# A minibinder for 7,8-dihydroneopterin aldolase

The target is bacterial 7,8-dihydroneopterin aldolase.

Target sequence: MSRDVIRMTNMSFYGHHGVDDSERELGGRFSLDVELYCDLRAAGRSDSLHDTVDYKAVYELVRQVEAGCNYKLLEALVHDVAQAVLSRFVVDAVTVRARKQSVPLGGLIDHTEIEIHRTRSDLET

Starting binder sequence: GLEELERIRQEILDAIDAVTIAEFEASDEMIAAYKAGDKEGLKKAADKLKELGREKKGLSKMFVEVEKMIEAAQQ

Predicted structure:
Amino acid sequence: MSRDVIRMTNMSFYGHHGVDDSERELGGRFSLDVELYCDLRAAGRSDSLHDTVDYKAVYELVRQVEAGCNYKLLEALVHDVAQAVLSRFVVDAVTVRARKQSVPLGGLIDHTEIEIHRTRSDLET
Amino acid sequence: GLEELERIRQEILDAIDAVTIAEFEASDEMIAAYKAGDKEGLKKAADKLKELGREKKGLSKMFVEVEKMIEAAQQ
Repeated sequence: MSRDVIRMTNMSFYGHHGVDDSERELGGRFSLDVELYCDLRAAGRSDSLHDTVDYKAVYELVRQVEAGCNYKLLEALVHDVAQAVLSRFVVDAVTVRARKQSVPLGGLIDHTEIEIHRTRSDLET
Repeated sequence: GLEELERIRQEILDAIDAVTIAEFEASDEMIAAYKAGDKEGLKKAADKLKELGREKKGLSKMFVEVEKMIEAAQQ
């Protein structure tokens, strides 16, 4: 597994995700991180986009997954993001984090965060 | 063709972005109304967020459909 990583940090969304119907109806602030583990040596030598992962395309894919469904669980959101990234891009592994901000009405926590790590062997067909 | 579908996709993404900005604003209004004990403001902001959510859901469905058309056109 490559030790090199591309990090896309704090991609912000207003998402309609949550277990409660009212939570999904009103929506809330979410942010996602995606880390792509792949060998960057070829791109470093060639200075060619063809030799690396197009992070703009990854961002667009993340937007598509987030916008395409109202999830009940953050676990399902990050699962689908990881699956989509592994299916579309040539990477060894992906780490996906999703953060849901605590409602200011009663939260003593700044946010709840779910993090998963998936390799190509975790890709579902 | 593909160029037109890509233009439509960008228009949908721009519309989603506009709704998202409005959602952030209405969410801030809702929180402020709650802290101030403003019952009318709270209901108004909540109703706005529900409306924006429905609009965004419609845009998201359109986006998924256009993505499918683009994928098909590239094959």

All structures here are models, and every effect on binding is predicted from them rather than measured.

## V64R

V64, on the binder's second helix, only grazes target G68. For V64R, the predicted binding is about unchanged relative to the starting sequence, which remains the working design.

The arginine lies against G68 and forms a hydrogen bond to its backbone. The cost of ordering a long, flexible side chain may cancel what that bond offers.

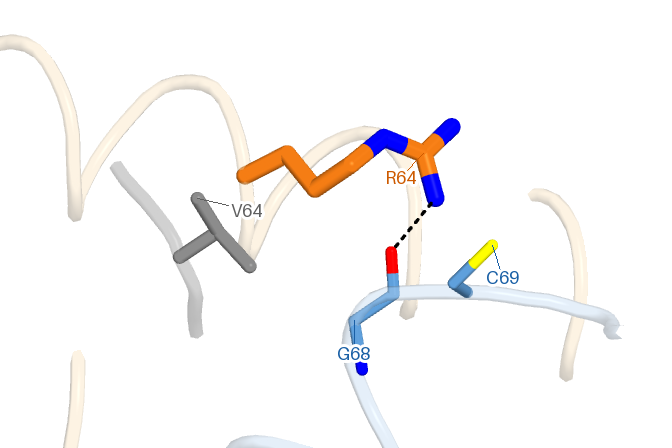
V64R near target G68 and C69, with the old side chain in gray, the new one in orange and target residues in blue. These views use one predicted model apiece and draw its polar contacts as dashes; a bond that most other predictions lack is treated as absent in the text.

## L49M

Binder L49, on helix 2, rests against target Y14. As a variant of the working design, L49M is predicted to be a weaker binder, and leucine stays.

Methionine still reaches Y14, but other contacts shift. Binder T20 meets that ring while S27 leaves it, and binder F63 picks up target A67 and G68. The branched leucine may seat the helices better than the more flexible methionine.

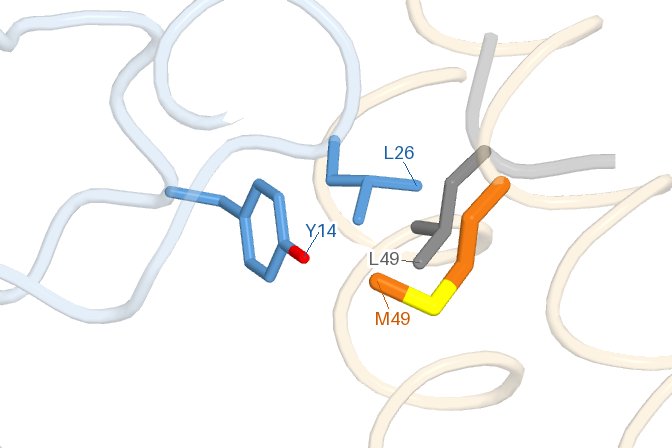
L49M beside target Y14 and L26.

## F24Y/L49K

Binder F24, on helix 1, lies against target F13, Y14 and R29, and L49 meets Y14 from the other helix. The predicted consequence of F24Y/L49K is that binding worsens greatly. Neither change is kept.

The mutant cannot be placed reliably on the target, so its contacts are unknown. An added hydroxyl and a charge near Y14 could both be costly to bury, but their effects cannot be separated.

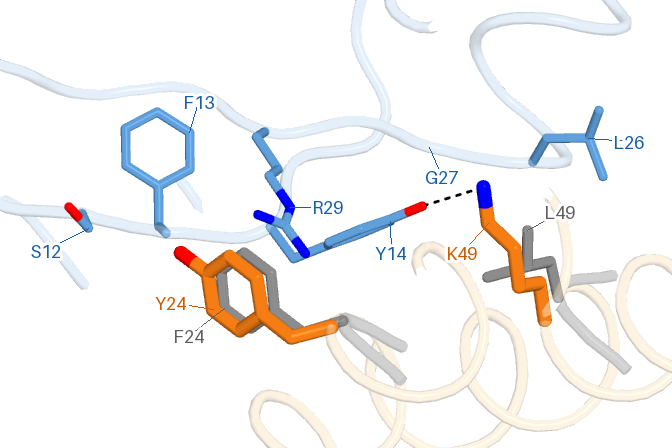
F24Y/L49K with target S12, F13, Y14, L26, G27 and R29.

## F24A

This change removes the binder ring that touches target F13, Y14 and R29. Given F24A, predicted binding drops, and phenylalanine is retained.

Alanine is left with only a hydrogen bond from its backbone to R29. A methyl group is probably too short to engage any of the three target residues.

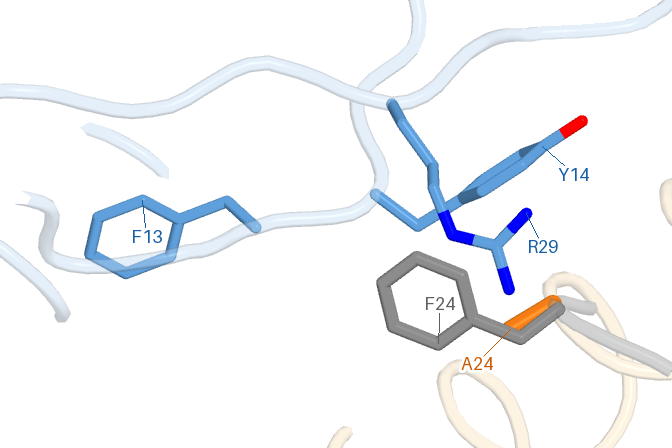
F24A facing target F13, Y14 and R29.

## L49R/S60I

On helix 2, L49 contacts target Y14, and S60 forms a hydrogen bond to the backbone of target A67. The prediction for L49R/S60I is weakened binding relative to the working design, so both changes are set aside.

No dependable bound arrangement emerges. Every mutant so far that replaces L49 has fared worse, which suggests a preference for leucine beside Y14, although S60I may contribute here.

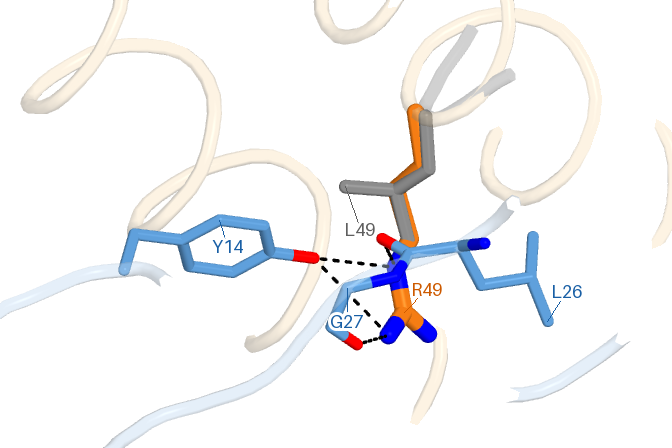
L49R with target Y14, L26 and G27.

## D28L/Y34F

On helix 1, D28 forms a salt bridge with target R29, and Y34 leans on target L105. As a variant of the working design, D28L/Y34F is expected to be a far weaker binder and is discarded.

Its position on the target is uncertain. Leucine cannot pair with arginine's charge, whereas phenylalanine preserves tyrosine's ring. Chemistry therefore points to D28L, though this pair alone cannot establish the cause.

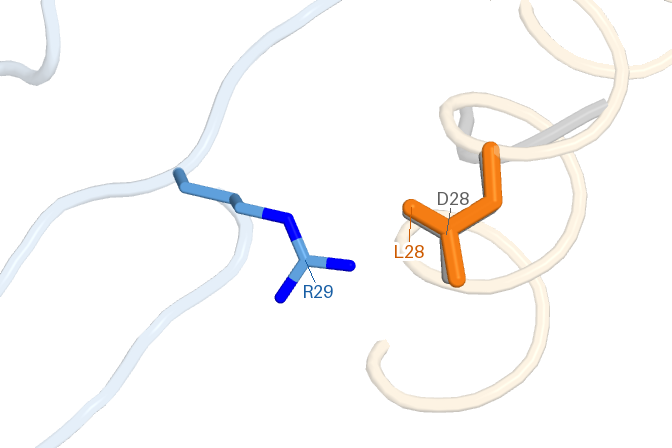
D28L near target R29, with the mutant laid onto the earlier design's pose.

## D28L/K50D

Here the replacement of D28, the partner of target R29, accompanies a change at K50, which sits on helix 2 against target E25 and L26. With D28L/K50D, the modelled result is that binding worsens sharply, and the working design stands.

Again there is no trustworthy complex to inspect. Besides removing the charge that pairs with R29, the mutant would put a carboxylate near the acidic E25, where repulsion is plausible.

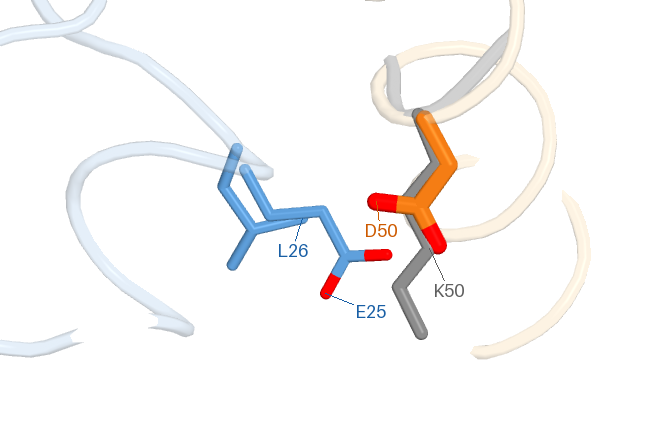
K50D near target E25 and L26, with the mutant superimposed on the earlier design's pose.

## A46E

A46, on helix 2, makes only glancing contact with target L26. Predicted binding stays about level with A46E, and the change is not adopted.

The longer glutamate settles against L26. A charged side chain is an imperfect partner for leucine, so the added contact may be worth little.

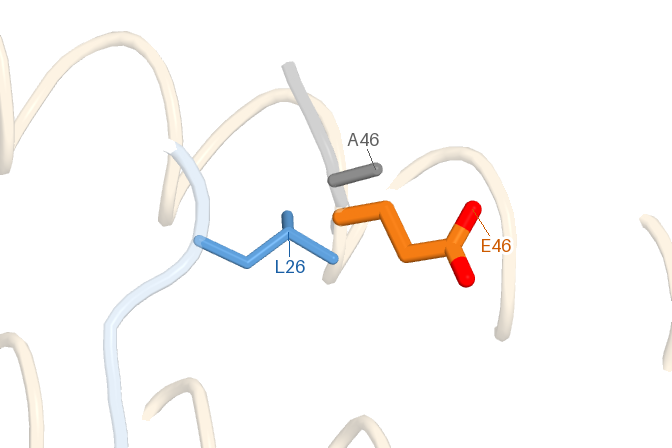
A46E beside target L26.

## Y34V

Binder Y34 sets its large aromatic side chain against target L105. For Y34V, the computed verdict is essentially unchanged binding, and the working design keeps tyrosine.

Valine makes no lasting contact with the target, so the interaction with L105 appears dispensable. This tolerance adds to the suspicion that D28L drives the loss in D28L/Y34F.

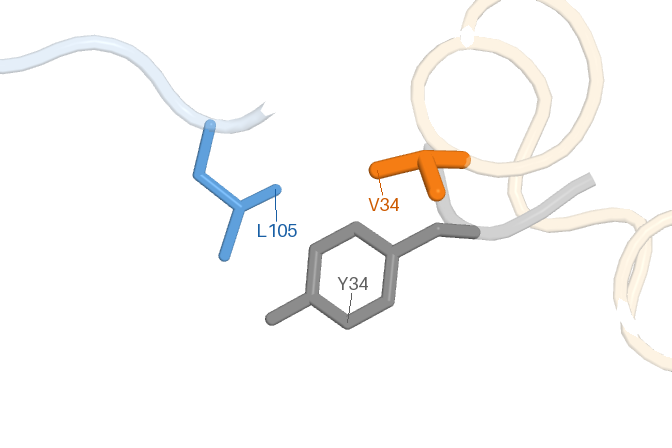
Y34V beside target L105.

## D28I

Binder D28, which pairs with target R29, is now changed on its own. The D28I variant is predicted to be a much weaker binder than the working design, and aspartate stays.

This mutant also lacks a well-defined placement. All three mutants with a hydrocarbon side chain at position 28 suffer heavily, and this one isolates the position. The likeliest explanation is that R29 needs the acidic partner there.

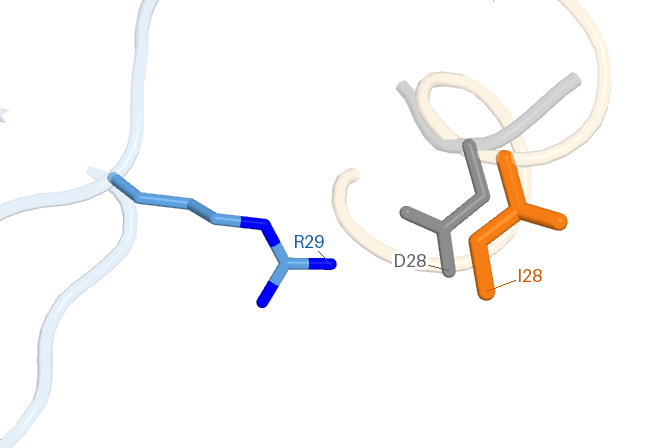
D28I near target R29, with the mutant overlaid on the earlier design's pose.

## E67S

Binder E67, toward the end of helix 2, just brushes target Q64. The predicted effect of E67S is that binding improves, and this mutant becomes the working design.

Serine touches Q64 just as lightly, and the differences lie nearby. Binder F63 gains contact with target R63, and binder V64 with target A67, while binder S60 loses its hydrogen bond to the A67 backbone. A small, neutral residue may let this stretch of helix settle more snugly.

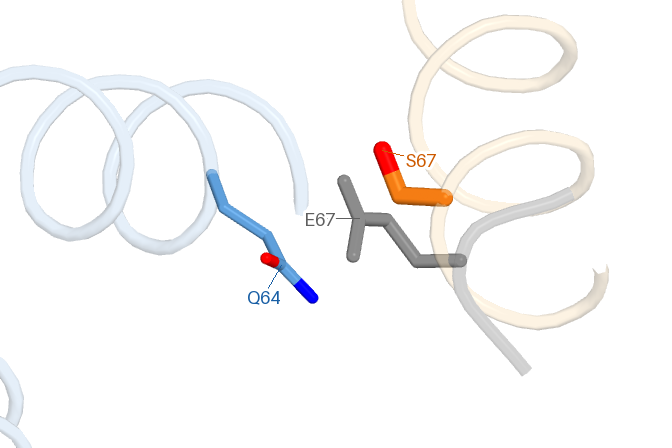
E67S beside target Q64.

## K48I/S67E

K48, on helix 2, has no persistent contact with the target, and the newly installed S67 skims target Q64. Given K48I/S67E, predicted binding falls, so K48 and S67 remain.

Isoleucine finds no steady partner either. With glutamate back, the recent gains at binder F63 and V64 disappear and the S60 hydrogen bond returns. This mirror image of the previous mutant implicates S67E, although an effect of K48I cannot be excluded.

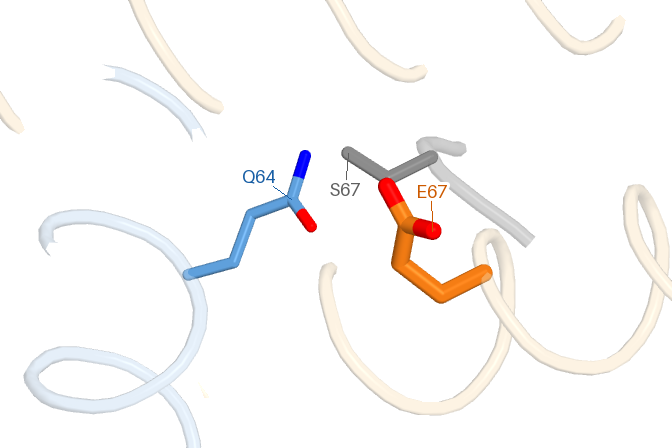
S67E beside target Q64.

## I31L

I31, on helix 1, sits against target P104. The prediction for I31L is binding about unchanged relative to the working design, which keeps isoleucine.

Leucine, the same size but differently branched, holds no stable contact with the target. The contact with P104 thus seems to contribute little.

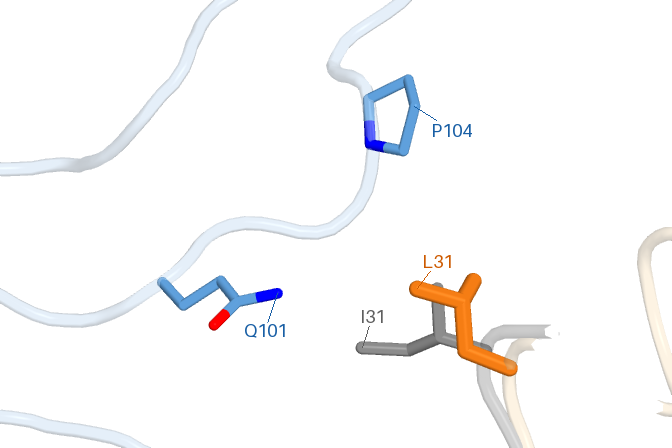
I31L with target Q101 and P104.

## D17Q/K56Y

D17, on helix 1, forms a salt bridge with target R63, and K56, on helix 2, donates a hydrogen bond to the backbone of target Y14. As a variant of the working design, D17Q/K56Y is modelled as a weaker binder and is not carried forward.

Glutamine loses steady touch with the target. Tyrosine gives up the Y14 bond, instead resting on target H16 and hydrogen bonding to target E66. Binder Q10 also gains a hydrogen bond to the target's own K56. These additions apparently fail to repay the losses, but neither change can be blamed alone.

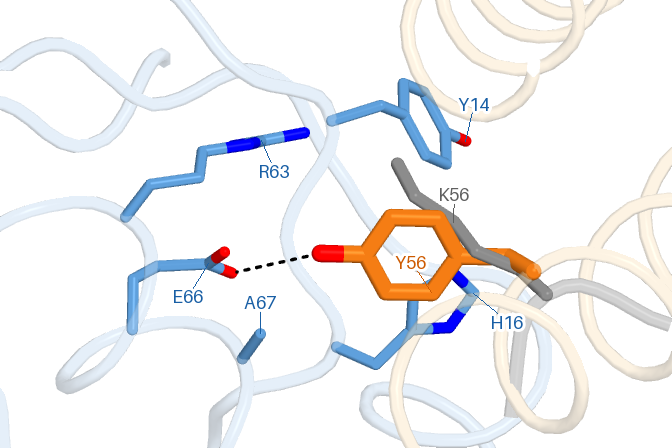
K56Y among target Y14, H16, R63, E66 and A67.

## F24N

In the working design, binder F24 touches target Y14 and R29, and its backbone forms a hydrogen bond to R29. The computed consequence of F24N is that binding roughly holds. Phenylalanine stays.

Asparagine keeps the backbone bond, lies against R29 and adds a side-chain hydrogen bond to it. The contact with Y14 goes, as does that between binder V64 and target A67. Polar engagement of R29 may compensate for the missing ring in a way that alanine, tried in an earlier background, cannot.

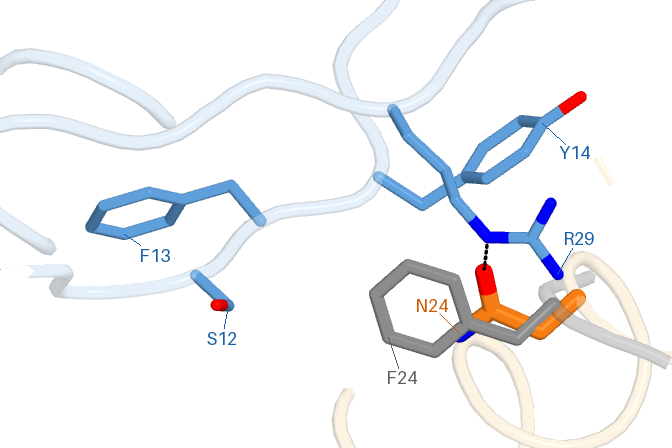
F24N facing target S12, F13, Y14 and R29.

## E23Q

Binder E23, on helix 1, lies along target Y14 and forms a hydrogen bond to target H16. With E23Q, predicted binding rises, and the change joins the working design.

Glutamine preserves both interactions without the charge. Farther away, binder S67 closes against target Q64, and binder E71 gains a hydrogen bond to the same residue. A neutral amide may be cheaper to shield from water beside Y14, though the local contacts alone do not explain the gain.

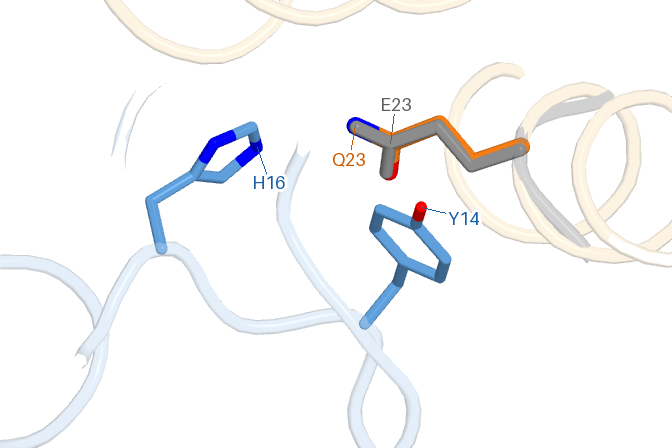
E23Q with target Y14 and H16.

## S27E

Binder S27, a turn farther along helix 1, also contacts target Y14. For S27E, the prediction is improved binding relative to the working design, and the change is carried forward.

Glutamate keeps the Y14 contact and reaches target R29 to form a salt bridge. Its methylene groups suit the aromatic ring, while its carboxylate joins binder D28 at the arginine. That second acidic partner is the probable source of the gain.

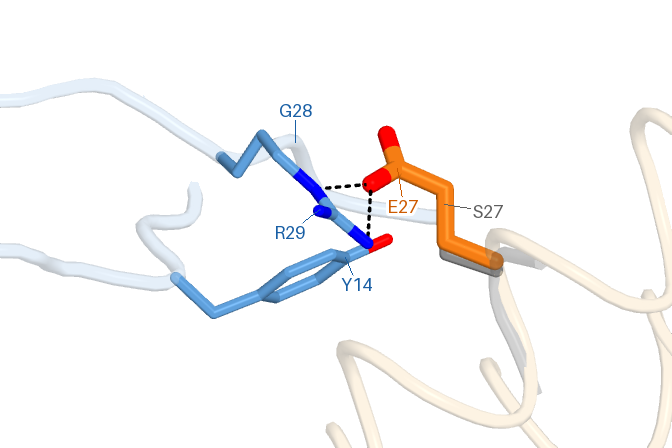
S27E with target Y14, G28 and R29.

## K56Q/S60N

Binder K56 forms a hydrogen bond to the backbone of target Y14, and binder S60 now rests against target A67. As a variant of the working design, K56Q/S60N is predicted to be a stronger binder, and both changes are kept.

Glutamine retains the backbone bond and adds one to target H16, as binder Q23 gives up its own bond to that histidine. Asparagine stays against A67. Elsewhere, binder F24 gains contact with target S12, and binder K50 forms a salt bridge with target E25. An amide can both donate and accept hydrogen bonds, which may suit position 56, but the credit cannot be divided between the two changes.

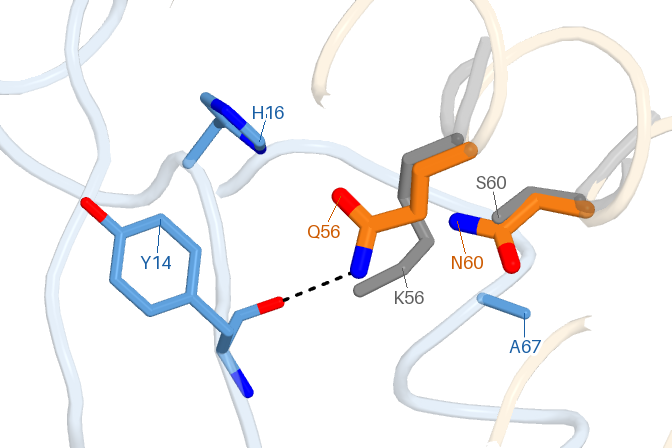
K56Q/S60N with target Y14, H16 and A67.

## The final design

The best design overall carries E23Q/S27E/K56Q/S60N/E67S. It is predicted to bind far better than the starting sequence, and its interface is modelled with confidence.

Final binder sequence: GLEELERIRQEILDAIDAVTIAQFEAEDEMIAAYKAGDKEGLKKAADKLKELGREQKGLNKMFVEVSKMIEAAQQ

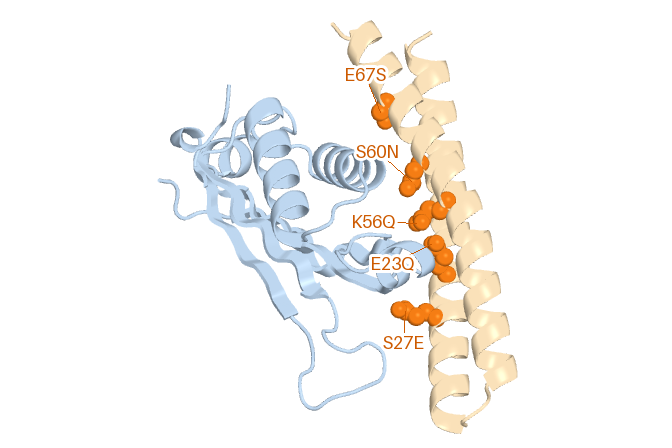
The whole final complex, with the target in pale blue, the binder in pale orange and the side chains that differ from the start as orange spheres.

## What this target wants from a binder

The predictions favor an interface centered on target R29 and Y14. R29 is best met by acidic side chains at binder positions 27 and 28. Around Y14, the favored binder residues are leucine at 49, neutral glutamine at 23, and a side chain at 24 that can also engage R29, either phenylalanine by packing or asparagine by hydrogen bonding.

Along helix 2, the models favor the amides Q56 and N60 as a pair, the first linking the backbone of target Y14 to H16 and the second resting on target A67. They also prefer a small serine to glutamate at binder position 67, opposite target Q64. Salt bridges from binder R9, D17, K50 and E71 to target E60, R63, E25 and R88, respectively, round out the modelled interface, although none is tested in isolation.

The predictions argue most strongly against a hydrophobic residue at binder position 28. They also disfavor alanine at 24 and methionine at 49 and, on the weaker evidence of paired changes, a positive charge at 49. The single changes tried at 31, 34, 46 and 64 gain or lose contacts with little computed effect, so an extra contact is not in itself a sign of a better design.